Interviewer: The target is shikimate kinase from an Actinomycetes bacterium: MSASSSLVLVGLMGAGKSSVAAELANKASLRHLDTDRMIEASTGASVADLFAAEGEEAFRSLEFVALKEALASKERVVISTGGGIVTHDDARLLLEEHAPVVFLDVSVPVALERIGENAHERPLLGEDPFFSLTVLDRHRRLFYERVADLTMNVDEKSVEEIADQILERVGSSS

The starting design is a 74-residue minibinder: ETIAELFRRAAELFKRYVDERGGANPALRALADAIERIFEEHGGDDDGLTDSDLDRFDRMLDIALNIIDELAQQ

Predicted structure:
């Protein structure tokens, strides 16, 4: 059952998955595992370089392996995932059977602000990175909702508030 | 407007970005080329993209956004 189950965070780029996971880990005295960092550690290559050299199918396989390894941790951990993990059929099945999975629900405008904050130039994907992030959100949203045991809106909340609310909700077994 | 049409527009915008600003970065160039090949496999403006194609597209755009964000943090 989930009394000592690891926490998994899913959500769009800019939702704060890594920051919230780190805060959760700190508050709960748990380790934080990030699946993209696990892939980079195991391959010695950045995600970008790995994708460019090996393609998306190889990267998907490594993502699935990283998720399985994180979930198999003997210690309870906090796991932050890549935003696209939910588009993998096998990874989605693992997440659907796991509890708790927390969907950090961010609006696209807020996600974009968090991605580009404090830069004089914002990252652009073509003319309007807002459009690209909107497309990703639309494609993934039902997948996030399907795997989630808990949905947490993050638009108007600090990382600390989000972490506190997650810990409060995880203590009830629903 | 279908999700496939939206992805096609996102791909066009990304290609333009790479041609105008990001072309020196090898990973962005490779991603733009890979995205273009998906559409070429379907005869260009074909709206017959499969769910698998859309998932591949999704992953490539996600990686592109991460690279662009990383470059902006220099």
């Amino acid at each position: 059952m989930s009394a000592s189950s690891s926490l998994v965070l899913v959500g769009l780029m800019g939702a704060g998955k890594s920051s919230v996971a780190a805060e959760l880990a700190n508050k709960a005295s748990l380790r934080h595992l990030d699946t993209d960092r696990m892939i980079e550690a195991s391959t010695g290559a950045s995600v970008a370089d790995l994708f460019a050299a090996e393609g998306e199918e190889a990267f998907r396989s490594l993502e699935f392996v990283a998720l399985k390894e994180a979930l198999a941790s003997k210690e309870r951990v906090v796991i932050s995932t890549g935003g696209g993990i939910v588009t993998h059929d096998d990874a989605r099945l693992l997440l659907e059977e796991h509890a708790p999975v927390v969907f950090l629900d961010v609006s696209v405008p807020v996600a974009l602000e968090r991605i580009g904050e404090n830069a004089h130039e914002r990252p652009l994907l073509g003319e309007d990175p807002f459009f690209s992030l909107t497309v990703l959100d639309r494609h993934r949203r039902l997948f996030y909702e399907r795997v989630a045991d808990l949905t947490m809106n993050v638009d108007e909340k600090s990382v600390e508030e989000i972490a506190d609310q997650i810990l409060e909700r995880v203590g009830s077994s629903s | 407007e279908t999700i496939a049409e939206l992805f096609r527009r996102a791909a066009e915008l990304f290609k333009r970005y790479v041609d105008e600003r990001g072309g020196a970065n090898p990973a962005l160039r490779a991603l733009a080329d890979a995205i273009e090949r998906i559409f070429e496999e379907h005869g260009g403006d074909d709206d017959g993209l499969t769910d698998s194609d859309l998932d591949r597209f999704d992953r490539m755009l996600d990686i592109a956004l991460n690279i662009i964000d990383e470059l902006a943090q220099q």

How does it sit?

Designer: All structures and outcomes here are computed, so each statement about binding is a prediction. Binder helix 1 lies against target F131, V135, R138 and H139. Helix 2 touches target F51, and helix 3 spans target A48, F51, M13 and L136, with its D58 and D62 forming salt bridges to target R140. This design is our first reference.

Interviewer: Does L6V/D69N help or hurt?

Designer: It is predicted to hurt. In binder helix 1, the shorter valine keeps target F131 and V135 but loses R138, which may explain the decline. Binder position 69 only grazes the target before and after.

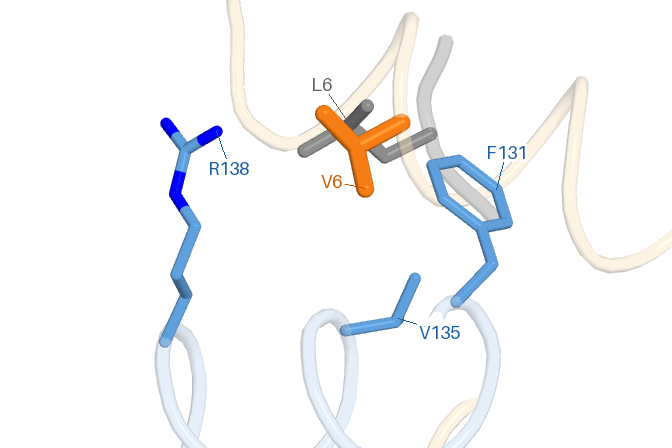
L6V beside target F131, V135 and R138, with the old side chain gray, the new one orange and the target blue. Only one of the repeated predictions is pictured each time, with dashes for its possible hydrogen bonds; some don't hold up in repeat predictions, and the text doesn't count them.

Interviewer: What's the verdict on L6F/R59Q?

Designer: Very unfavourable in the prediction, with no reliable placement. Phenylalanine may crowd binder L6's site, while glutamine cannot keep binder R59's salt bridge from helix 3 to target E63.

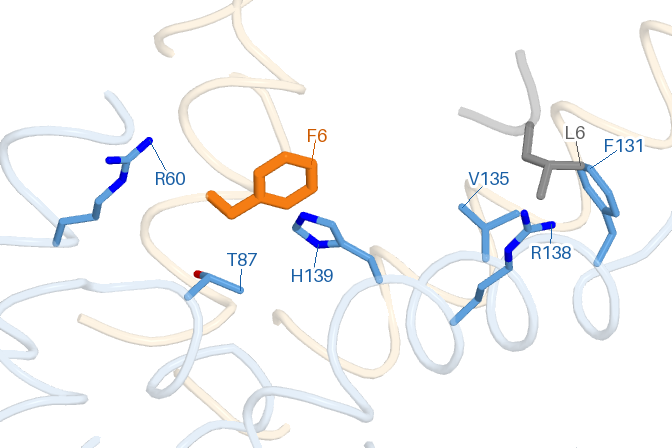
L6F laid onto the earlier pose, near target F131, V135 and R138.

Interviewer: With Y17F/D58I, would binding get stronger?

Designer: No, it should weaken greatly, and the pose becomes uncertain. Binder Y17, against target L124, loses just a hydroxyl. I suspect binder position 58 more, since isoleucine can neither hydrogen-bond to target H139 nor pair with R140.

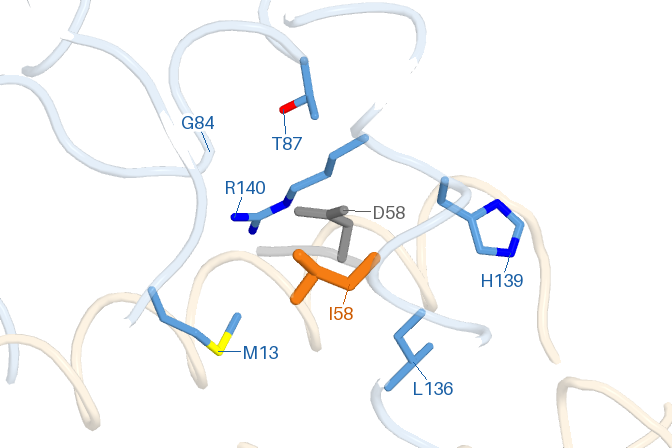
D58I beside target L136, H139 and R140.

Interviewer: Is D46P/D62E worse than the reference?

Designer: No, it's predicted to be better and becomes the reference. Binder loop position 46 makes no lasting target contact either way. The longer binder E62 keeps the bridge to target R140, packs against M13 and G83, and hydrogen-bonds to the G84 backbone. That reach probably helps, though proline may also stiffen the loop.

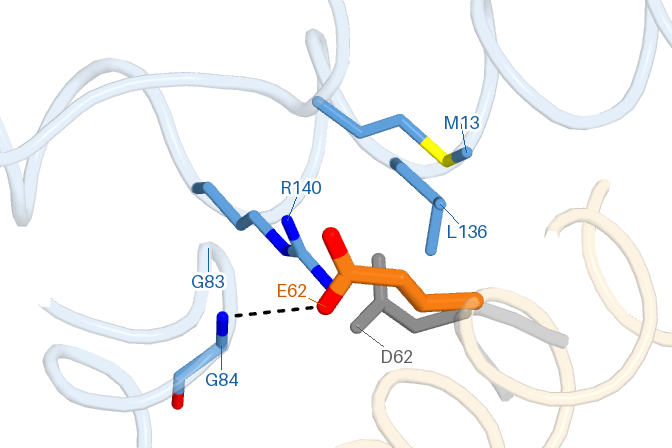
D62E among target M13, G83, G84 and R140.

Interviewer: Might A30D/M60I bind more poorly?

Designer: Yes, poorer binding is expected. Binder M60 lies against target F51 and E56, whereas the shorter, branched isoleucine keeps only F51. Binder position 30 still skims target A52, but now brings a charge to that nonpolar side chain. Either could cost something.

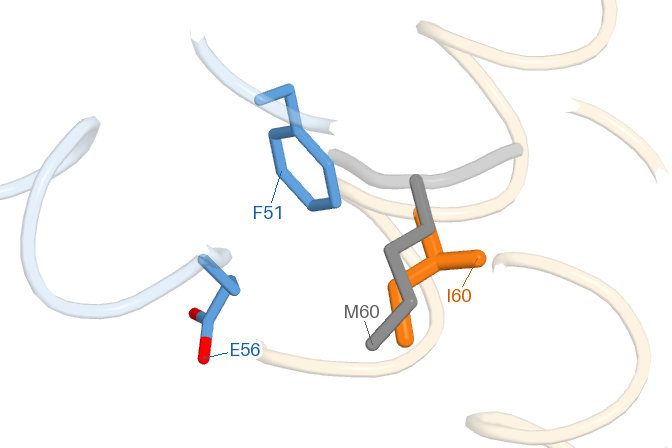
M60I beside target F51 and E56.

Interviewer: Is R21E/R56E a neutral change?

Designer: Yes, roughly neutral in the model, so the reference stays. Binder position 21 has no stable target contact. Binder R56 trades its salt bridge with target E56 for a like-charge approach, but binder R59 picks up that partner, perhaps compensating.

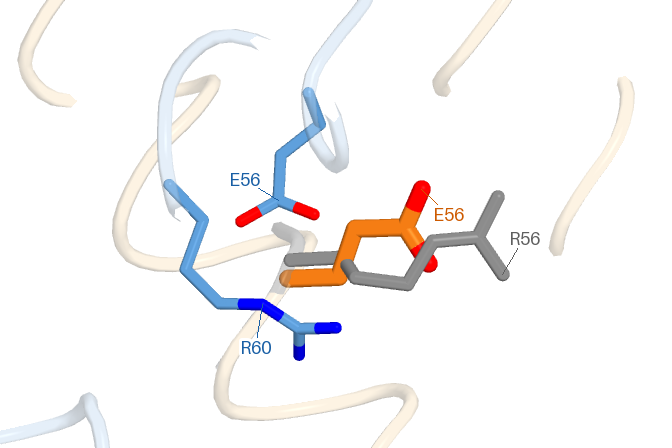
R56E near target E56 and R60.

Interviewer: Does Y17K/E62K help or hurt?

Designer: It hurts predicted binding badly, leaving no trustworthy pose. Binder position 17 loses the ring that rests on target L125 in the reference. At binder position 62, lysine puts a positive charge where an acid paired with target R140, so repulsion is plausible.

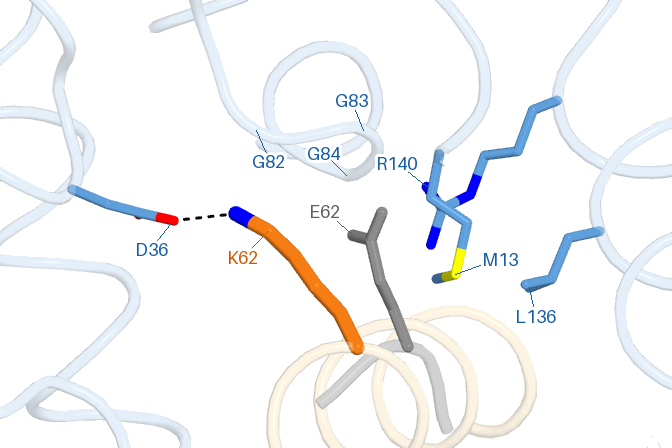
E62K near target M13, G84 and R140.

Interviewer: What's the verdict on A34Q/I63M?

Designer: Favourable: predicted binding improves, and both replacements carry forward. Binder M63 keeps isoleucine's contacts with target V47 and F51 and adds A48, so a flexible, nonpolar chain seems to suit this patch. In helix 2, binder Q34 brushes target F51, A52, G55 and E56, where alanine made no consistent contact. Their contributions can't be separated.

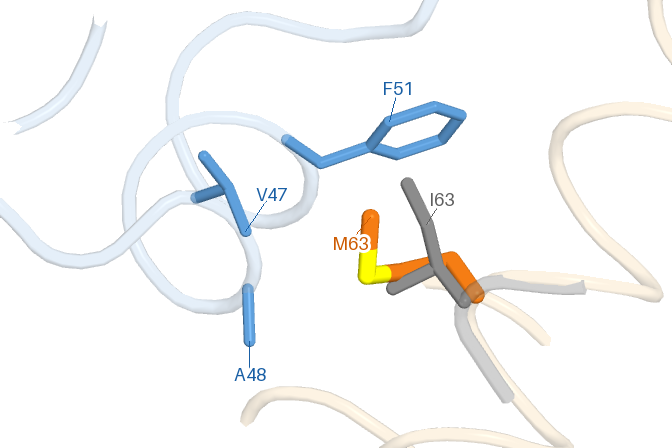
I63M against target V47, A48 and F51.

Interviewer: If the binder carried L31A/M60S/L61M/M63K, would binding get stronger?

Designer: No, it's expected to weaken. Binder A31 still meets target F51 with less bulk, and S60 only grazes it. Binder M61 keeps leucine's contacts with target S132 and L136. Binder K63 loses target A48 and takes over binder R59's bridge to target E63. Thinner nonpolar cover around F51 may be the cost.

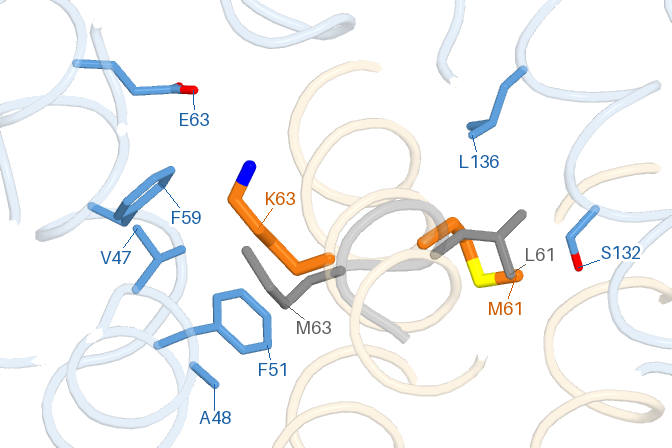
M63K and L61M near target F51, E63, S132 and L136.

Interviewer: Is L54I/D58E worse than the reference?

Designer: Yes, far worse in the prediction, without a dependable pose. Binder L54 hardly touches target H139. Glutamate preserves binder D58's charge but lengthens it, so the geometry with target H139 and R140 may be strict, although the isoleucine could also matter.

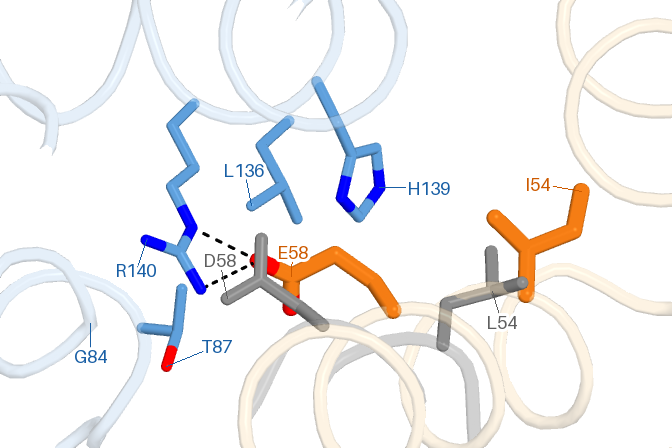
D58E and L54I near target L136, H139 and R140.

Interviewer: Might I3M/D55N/R59G/I68R bind more poorly?

Designer: No, it should bind better, and it becomes the reference. Binder M3 packs against target R138 and H139 as isoleucine did. Binder N55 keeps the hydrogen bond to target H139, adds one to the T87 backbone, and removes a negative charge near D89. Binder R68, replacing a residue that skimmed target L125, lies against L124 and bridges to D128. These gains may outweigh binder G59 giving up arginine's packing and its bridge to target E63.

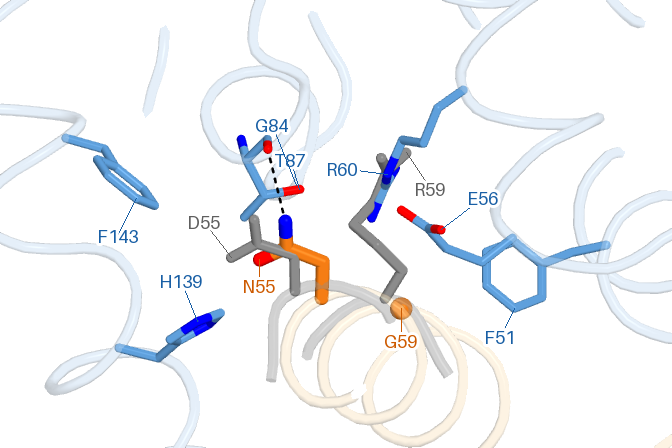
R59G and D55N near target F51, R60, T87 and H139.

Interviewer: Is F7K/R68Q neutral?

Designer: No, it's predicted to be strongly detrimental. Binder Q68 loses the bridge to target D128 and only brushes L124. Binder K7 keeps target V135 and H139, even hydrogen-bonding to the latter, but a charged chain probably suits that surface less than an aromatic ring.

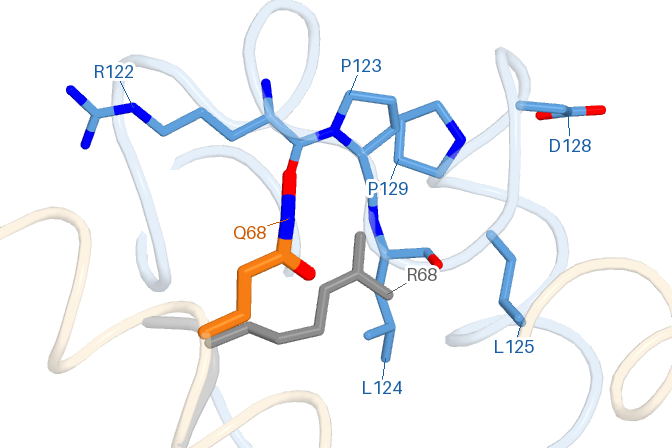
R68Q near target L124 and D128.

Interviewer: Does L6F/L54F/N55L/M63R help or hurt?

Designer: It hurts greatly in the model. Binder F6 keeps leucine's partners, and F54 now packs against target H139. However, binder L55 loses the hydrogen bonds to target T87 and H139, and binder R63 keeps target F51 but loses A48 and F59. Those losses seem the likelier causes.

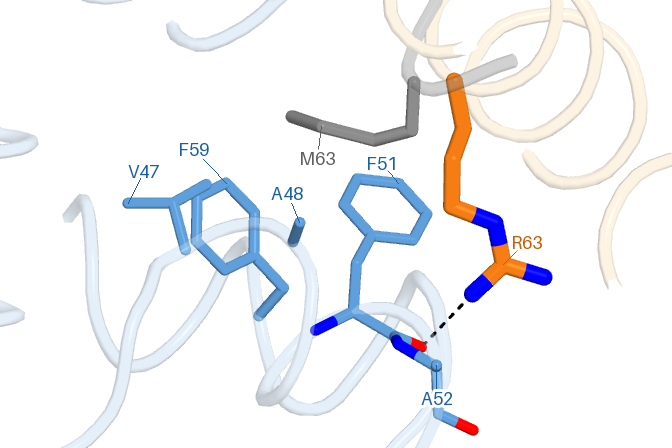
M63R near target A48, F51 and F59.

Interviewer: What's the verdict on M3T/G59V?

Designer: Unfavourable, with much weaker predicted binding. Binder T3 keeps target H139 but loses R138. Binder V59 packs against target F51, E56, F59 and R60, far more than glycine does, yet binder L13, Q34 and N66 lose contacts. The pose may shift, but the contacts don't fully explain so large a drop.

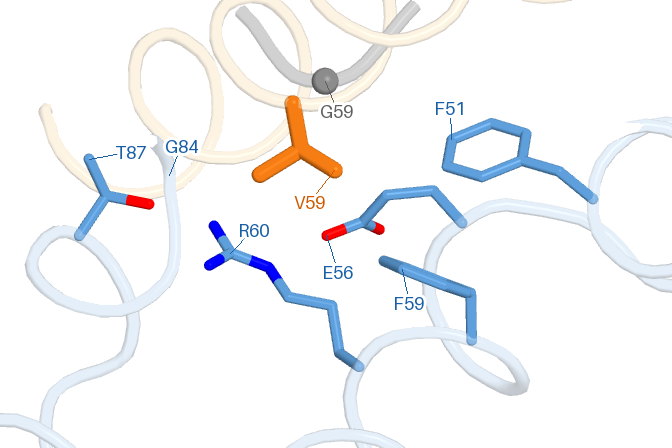
G59V among target F51, E56, F59 and R60.

Interviewer: With L6A/L31N/L61A/M63T, would binding get stronger?

Designer: No, it should weaken sharply, and no convincing pose emerges. These replacements strip nonpolar bulk from all three binder helices, including side chains covering target F131 and F51. The binder's own fold might suffer too.

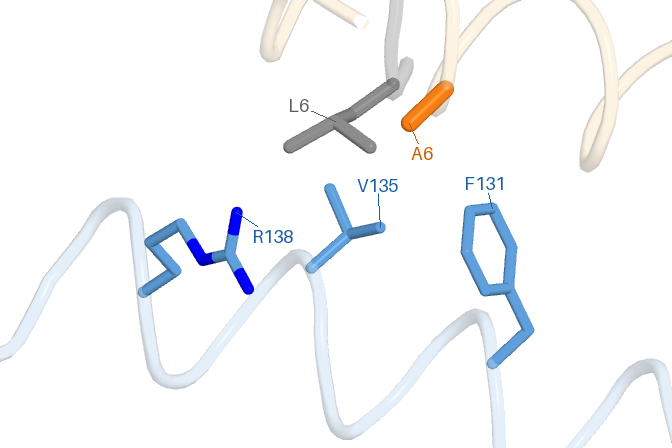
L6A laid onto the earlier pose, near target F131, V135 and R138.

Interviewer: Is N55L/E62I worse than the reference?

Designer: Yes, it's predicted to be far worse, with its placement unresolved. Neither nonpolar side chain can supply binder N55's hydrogen bonds to target T87 and H139 or binder E62's bridge to target R140, which probably leaves those groups unsatisfied.

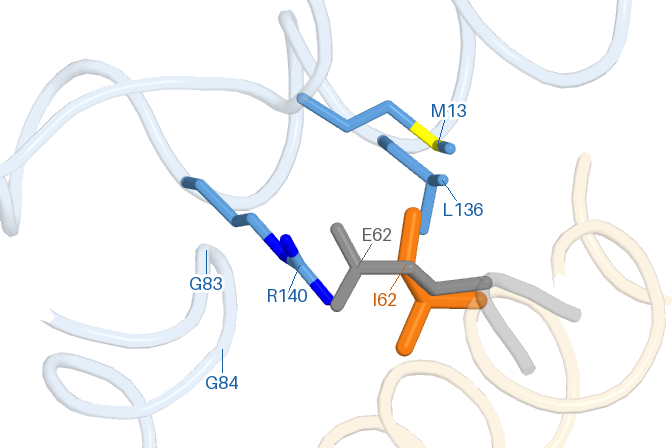
E62I near target M13, L136 and R140.

Interviewer: Might M3Q/L31Y/L65R/I67L bind more poorly?

Designer: Yes, much poorer binding is expected, with no credible pose. Binder L65 nestles among target M13, L124, P129 and L133, likely a poor home for arginine. The other replacements alter binder residues lying against target R138, F51 and A48, so the blame is uncertain.

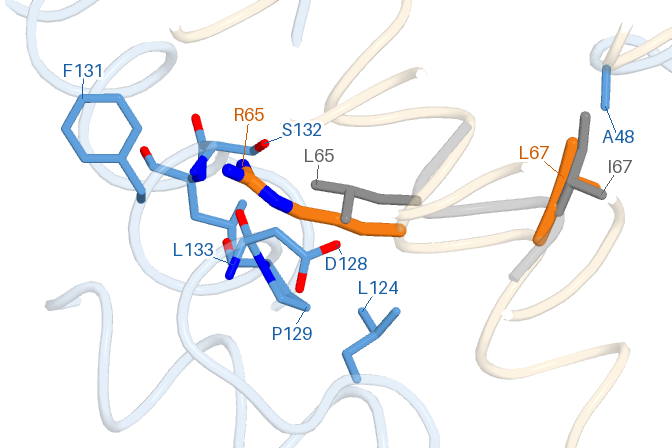
L65R and I67L laid onto the earlier pose, near target A48, L124, P129 and L133.

Interviewer: Which design comes out best?

Designer: The reference from step 11, carrying I3M/A34Q/D46P/D55N/R59G/D62E/I63M/I68R. It has a confidently modelled interface and is predicted to bind far better than the start: ETMAELFRRAAELFKRYVDERGGANPALRALADQIERIFEEHGGDPDGLTDSDLNRFDGMLEMALNIRDELAQQ

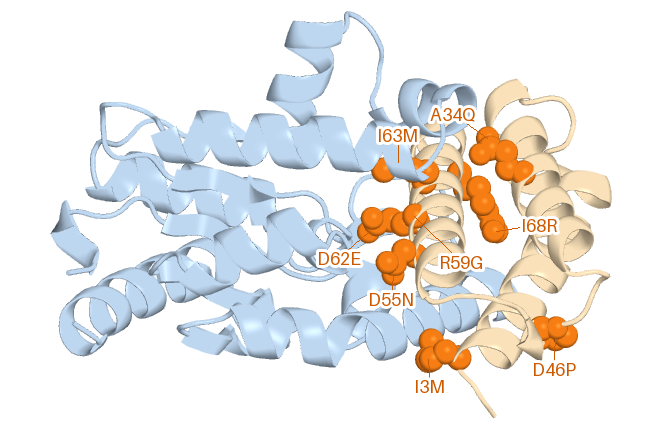
The final complex, with the target pale blue, the binder pale orange and the changed side chains as orange spheres.

Interviewer: What does this target want from a binder?

Designer: The predictions favour a polar centre flanked by nonpolar packing, though every step combined replacements, so individual roles are inferred. At the centre, they favour binder D58 and E62 facing target R140, with binder N55 hydrogen-bonding to target T87 and H139. Around it, they favour binder M3, L6 and F7 along target F131 to H139, binder L31, M60 and M63 over target F51, and binder L65 beside target M13. At the edge, binder R68 pairs with target D128.

They disfavour losing either central acid, lengthening binder D58, making position 55 nonpolar, resizing L6, or putting charges at positions 7, 63 and 65. Extra contacts alone don't ensure better predicted binding.